Designing a minibinder against a Brevibacillus agri spore germination protein

The surface this binder covers is mostly helical, with hydrophobic and charged side chains side by side and a few loop residues among them. It belongs to a Ger(x)C family spore germination C-terminal domain-containing protein from Brevibacillus agri.

The target sequence, which may be one domain of that protein, is: MNWEQEITEKMNGSFDYVKRHQEVKTLRWINGTFLAGDEVIVKQLDKDKRPHFITMEVKGARSTVKTSVENGKPVITLLIRGEGNVAENSFDHRPTLEKIRKKEEQINHTLKHRAENLIAMMQKKYATDIFGFGEEFRRHQYAYWKAHKDEWDDLFAQAEIRVHVQTYLRRFGQFK

The starting binder has 64 residues: MLIEVYTTPEAVEKVKKYLTPEEFEKFKEIVEELKEIKKKYGGKKVSPDVLLVVSGKVFLIIVR

Computed backbone of the complex, before any changes:
Amino acid sequence: MNWEQEITEKMNGSFDYVKRHQEVKTLRWINGTFLAGDEVIVKQLDKDKRPHFITMEVKGARSTVKTSVENGKPVITLLIRGEGNVAENSFDHRPTLEKIRKKEEQINHTLKHRAENLIAMMQKKYATDIFGFGEEFRRHQYAYWKAHKDEWDDLFAQAEIRVHVQTYLRRFGQFK
Amino acid sequence: MLIEVYTTPEAVEKVKKYLTPEEFEKFKEIVEELKEIKKKYGGKKVSPDVLLVVSGKVFLIIVR
């Protein structure tokens, strides 16, 4: 029994909603807004199919949004970068560089998947740009935005989204 | 459009202009439930913030 599960139960049937704590954290990764104490927790099965968890305690995060127009269609390229310490590694006291890179890639994949899923939900189910991508087009693709601003949510719903994630793990503050 | 809402009474009252009276009363109930969850579980890591969709408007409720 935890607070995330209780939110899910209490919000059931109230509104058509997105209410998971994970989705709010995903929004913050997409927007580049960092909260102190944020963690990324990724489940991984070992070779004996037993679950274990990789936890990154986030120390820095940023997001870069690039805009372009391809064949009249908006294209949004999102680069999410993060760094943090390993907060939980129950199976590996002295990881090699290769093991660290594999854990980084698992975290990258998880964050990319979560970002793609949240964006796709807002495109497909709600046709609502909650990420500020329209403002990025106003700033960097002004002619396109001016011509299309009254229909931006519809164009956002059809936009091509490209997500890239790069994270860097450090041992408990000893990566000098 | 994303509407960020802190759970202070003043911030919640400003949501009224986006919702019907019935929707607003239910919104207020949700805010109180989230505040109760934060109080019940306590601690710095409990962040019962939610994304809520009502009539095509998306709210980020930030529990303080």

All structures here, and the effect of every sequence change, are computed rather than measured. Each round alters the best design so far, the incumbent, and is compared with it. Substituted positions are always the binder's.

Round 1 changes V to F at position 46, a loop residue resting on target W3. Is it correct to say that this variant outperforms the starting design?

Result: No, predicted binding is on par, and the starting design stays. F46 also meets only target W3, so the larger ring seems to add little.

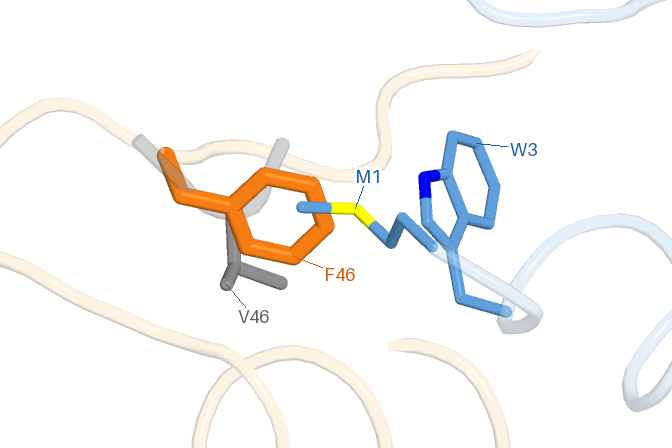
V to F at position 46 near target M1 and W3, with the old side chain gray, the new one orange and target residues blue. Throughout, dashed lines are the polar contacts of just the one model drawn; the text goes by what most predictions agree on, which may be fewer bonds.

Round 2 changes I to V at position 37 and L to Y at position 51. Binder I37, in helix 2, touches target W3, E6, I7 and K10. Binder L51, in strand 2, touches target V18 and L27 and pairs backbones with V18. Does this raise, lower or preserve binding?

Result: It lowers predicted binding sharply. The binder cannot be placed reliably, so no contacts are available to explain the loss.

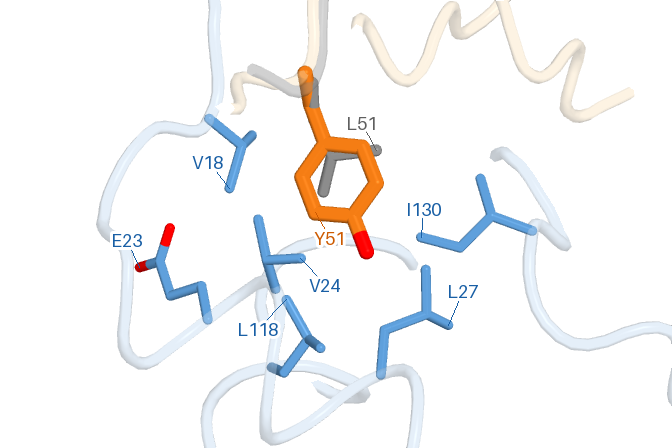
L to Y at position 51, with target V18, E23, V24, L27, L118 and I130.

Round 3 changes L to K at position 2, a loop residue lying against target I130. Does the binder hold on any differently?

Result: Yes, it is predicted to lose hold. K2 still reaches target I130, but a charged side chain probably suits that hydrophobic partner less well.

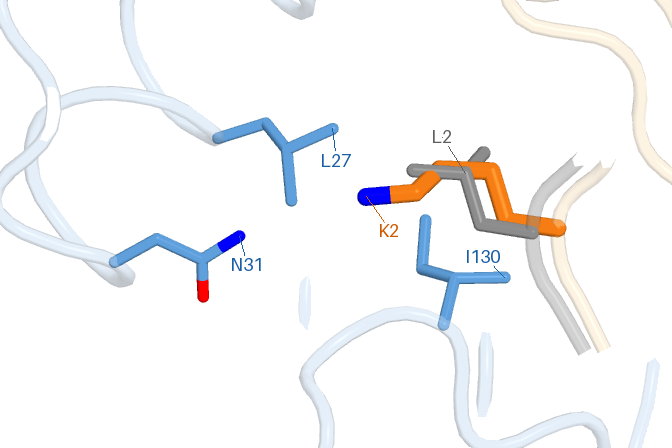
L to K at position 2, with target L27, N31 and I130.

Round 4 changes D to Q at position 49, a loop residue that touches target V24 and forms a salt bridge with target R28. Can this be regarded as beneficial?

Result: No, it is predicted to be detrimental. Q49 keeps both partners, but a neutral hydrogen bond replaces the salt bridge, suggesting that the negative charge matters.

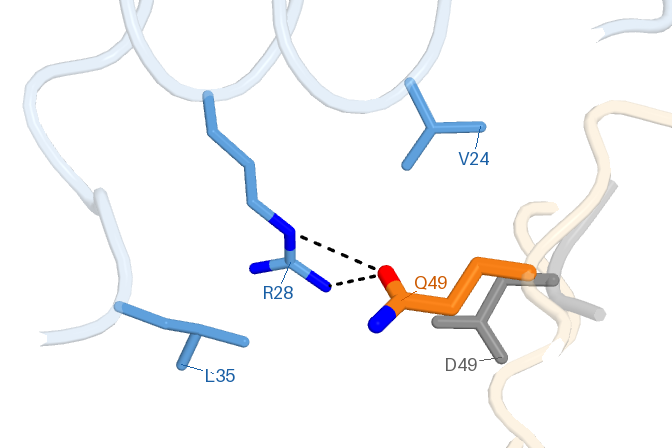
D to Q at position 49, with target V24, R28 and L35.

Round 5 changes K to V at position 45 and V to I at position 53. Binder K45, in a loop, grazes target W3 and E39. Binder V53, in strand 2, touches target Y17 and Y126 and pairs backbones with D16. Does this variant outperform the incumbent?

Result: No, it is predicted to underperform. V45 settles on target W3 while binder I37 and V46 leave it, and I53 keeps both tyrosines but loses the backbone bond. Either substitution could be responsible.

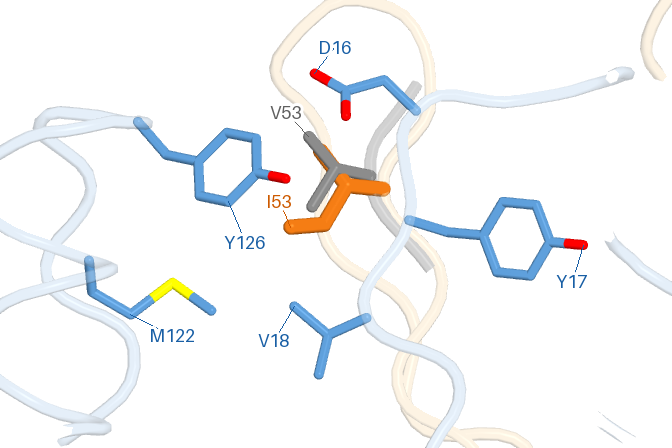
V to I at position 53, with target D16, Y17, V18, M122 and Y126.

Round 6 changes I to Y at position 62, a strand 3 residue that only brushes target R28. Is binding raised, lowered or preserved?

Result: Computed binding is lowered. Y62 finds no lasting partner, and binder M1 loses its backbone bond to target D129. These contacts do not clearly explain the decline.

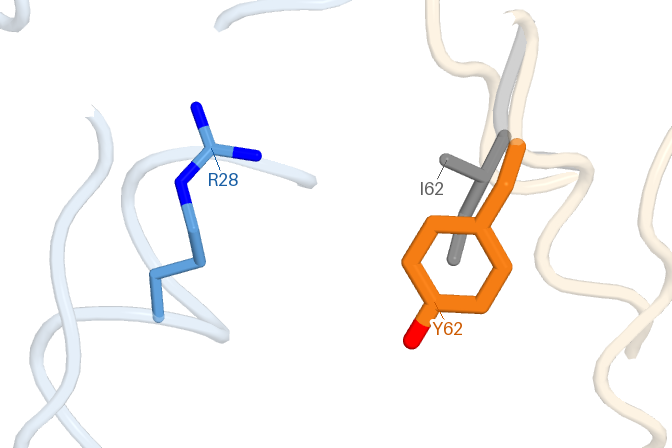
I to Y at position 62, with target R28.

Round 7 changes Y to W at position 41, in helix 2, where tyrosine touches target N2, W3 and E6 and hydrogen bonds to E6. Does the binder's hold change?

Result: Not really; the modelled hold is about the same, and the incumbent stays. W41 still touches target N2 and W3 and bonds to E6, so either aromatic hydrogen bond donor appears to serve.

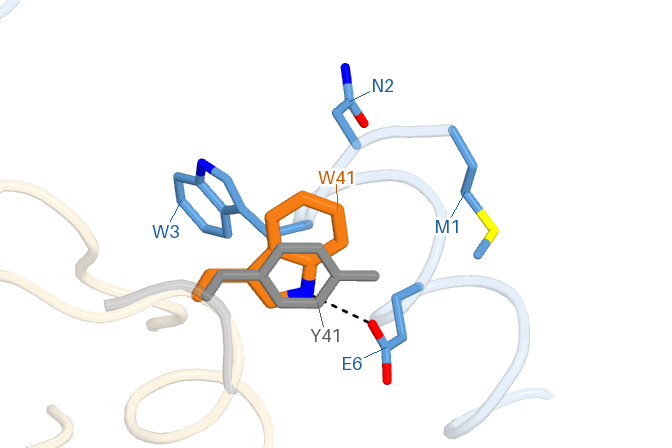
Y to W at position 41, with target M1, N2, W3 and E6.

Round 8 changes P to V at position 48, a loop residue on target W3 and I7, and L to F at position 51, which lies on target V18 and L27. Is the pair beneficial?

Result: No, it is computed to be detrimental. F51 adds target E23, V24 and I130, while V48 loses target I7. A crowded ring or a looser loop might outweigh the added contacts.

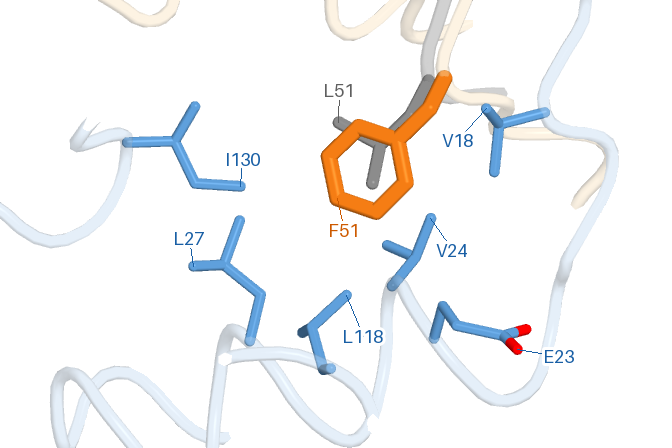
L to F at position 51, with target V18, E23, V24, L27, L118 and I130.

Round 9 changes V to P at position 53, where valine touches target Y17 and Y126 and bonds to the backbone of D16. Is it correct that this variant outperforms the incumbent?

Result: Yes, it is predicted to bind better and becomes the incumbent. Proline has no backbone NH to donate, and the D16 bond disappears. The binder shifts: P53 meets target R20 and Y126, binder V50 gains target F15 and R20, and binder D49 gains a backbone hydrogen bond to target H21. This new seating probably more than repays the contacts lost.

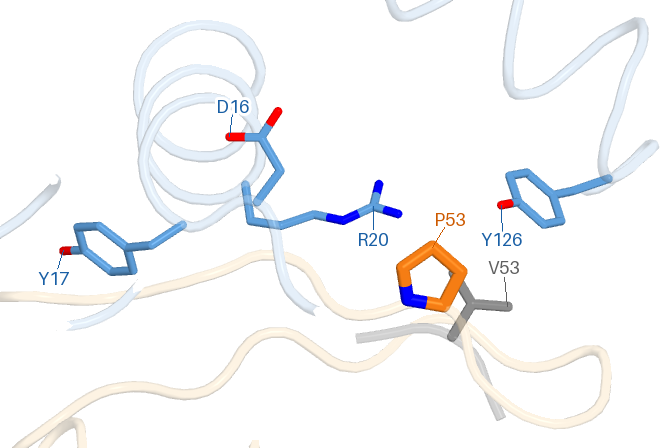
V to P at position 53, with target D16, Y17, R20 and Y126.

Round 10 changes V to T at position 50 and P back to V at position 53. In strand 2, the first touches target F15 and R20, the second target R20 and Y126. Does this raise, lower or preserve binding?

Result: It lowers predicted binding. T50 keeps only target R20, V53 resumes its former contacts, and backbone bonds to target R20 and H21 vanish. Removing the proline likely contributes, but threonine's share is unknown.

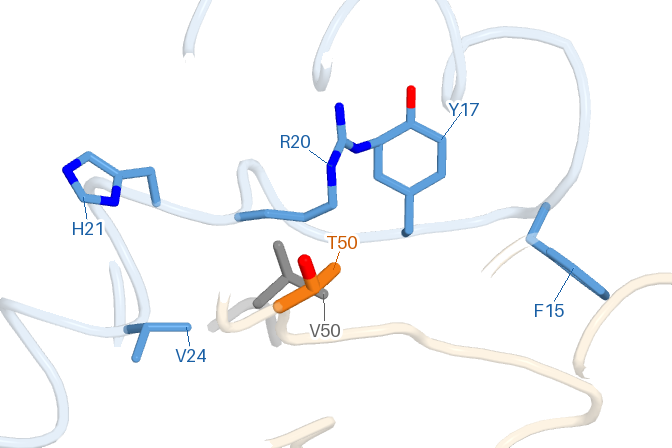
V to T at position 50, with target F15, Y17, R20, H21 and V24.

Round 11 changes E to L at position 33 and D to T at position 49. Binder E33, in helix 2, skims target I7, K10 and M11, while binder D49 engages target H21, V24 and R28. Does the binder hold on differently?

Result: Yes, its predicted hold is far weaker. L33 lies against target K10 and M11, but T49 retains only target V24. The lost salt bridge is a plausible cause, as in round 4, though the substitutions are not separated.

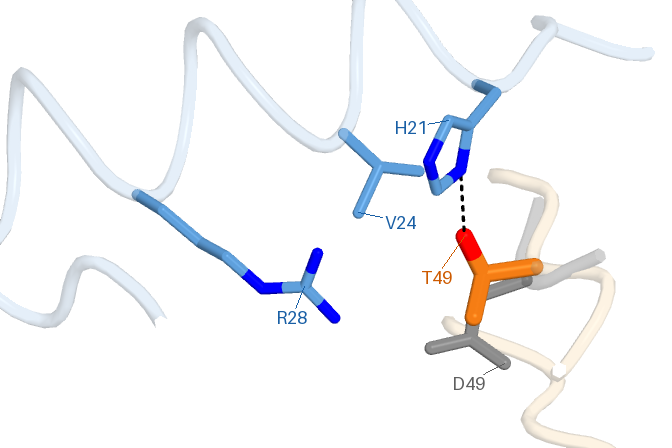
D to T at position 49, with target H21, V24 and R28.

Round 12 changes Y to V at position 41, where tyrosine now rests on target W3 and hydrogen bonds to E6. Does this benefit engagement of the target?

Result: No, it is predicted to be highly detrimental. V41 has no stable partner, and the binder shifts, losing contacts with target V24 and I130 while binder K57 gains a salt bridge to target D153. Valine is probably too short to anchor this site, and its side chain cannot hydrogen bond.

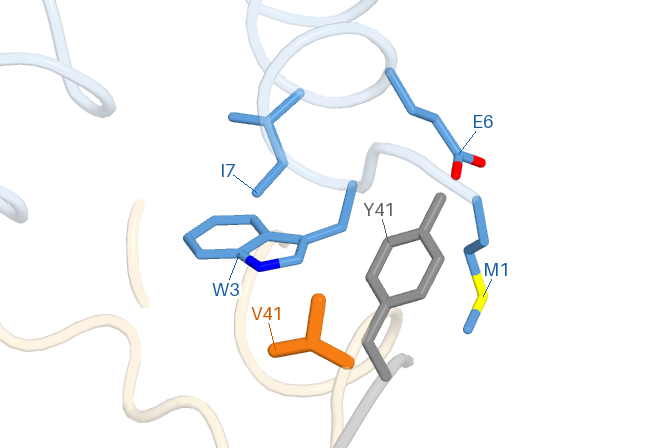
Y to V at position 41, with target M1, W3, E6 and I7.

Round 13 changes P to I at position 48, now on target W3 and Y17, and V to W at position 50, on target F15 and R20. Does this variant outperform the incumbent?

Result: No, its computed binding is far worse. I48 loses steady contact, W50 meets target I7 and R20, and the shifted binder loses the backbone bond between its L51 and target R20. Tryptophan's bulk, the loss of proline's rigidity, or both may unseat the strand.

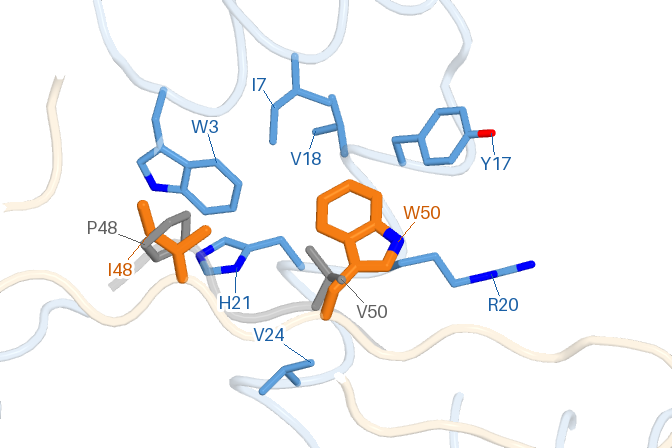
V to W at position 50 and P to I at position 48, with target W3, I7, Y17, V18, R20, H21 and V24.

Round 14 changes V to F at position 46, on target W3, and S to G at position 55, a loop residue without a regular target partner. Is binding raised, lowered or preserved?

Result: Predicted binding is raised, and both substitutions enter the incumbent. F46 stays on target W3 and G55 has no steady partner, so the contacts leave the gain unexplained. F46 alone was neutral in round 1, but that design lacked P53, so glycine cannot take sole credit.

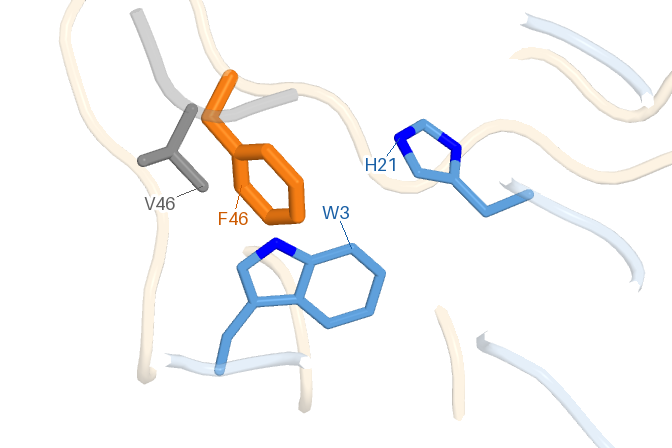
V to F at position 46, with target W3 and H21.

Round 15 changes L to H at position 2, against target I130, and P to L at position 53, against target R20 and Y126. Is the binder's hold any different?

Result: Yes, it is predicted to be far weaker, with no trustworthy placement from which to read contacts. Earlier rounds favor both replaced residues, so either loss may contribute.

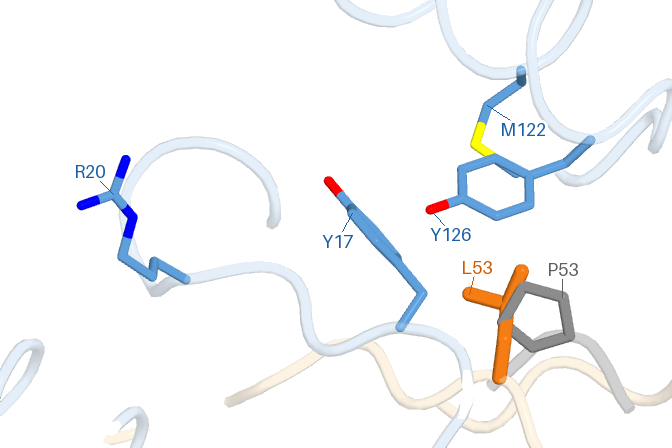
P to L at position 53, with target Y17, R20, M122 and Y126.

Round 16 changes V to T at position 58, a strand 3 residue touching target M122 and I130. Can this be considered beneficial?

Result: No, it is predicted to be detrimental. T58 keeps target I130 but loses M122. Threonine is close to valine in shape, so its hydroxyl is the likely mismatch with this hydrophobic patch.

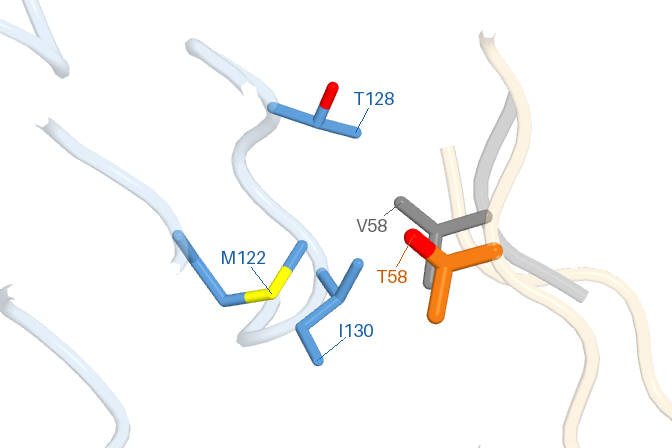
V to T at position 58, with target M122, T128 and I130.

The best design is that of round 14, carrying V to F at position 46, V to P at position 53 and S to G at position 55. It has a confidently modelled interface and is predicted to bind far better than the start.

Its sequence is: MLIEVYTTPEAVEKVKKYLTPEEFEKFKEIVEELKEIKKKYGGKKFSPDVLLPVGGKVFLIIVR

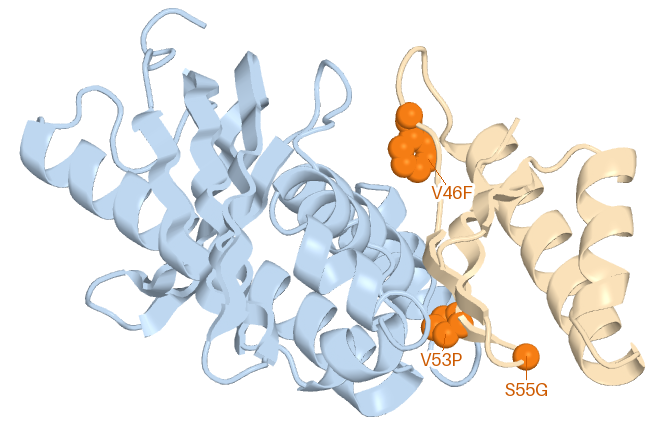
The whole final complex, with the target pale blue, the binder pale orange and side chains that differ from the start as orange spheres.

Against this target, the predictions favor an aromatic hydrogen bond donor at binder position 41 for target W3 and E6, and a negative charge at position 49 for target R28. They favor proline at position 53, which appears to seat strand 2 along target R20 and H21, and hydrophobic side chains at positions 2 and 58 around target I130. Binder F46 and G55 are favored as a pair.

Binder I37, P48, V50 and L51 seem worth keeping, although each is altered only alongside another substitution. The predictions argue against a small side chain at position 41, a neutral one at 49, polar ones at 2 and 58, tyrosine at 62 and, less certainly, large aromatic rings at 50 and 51.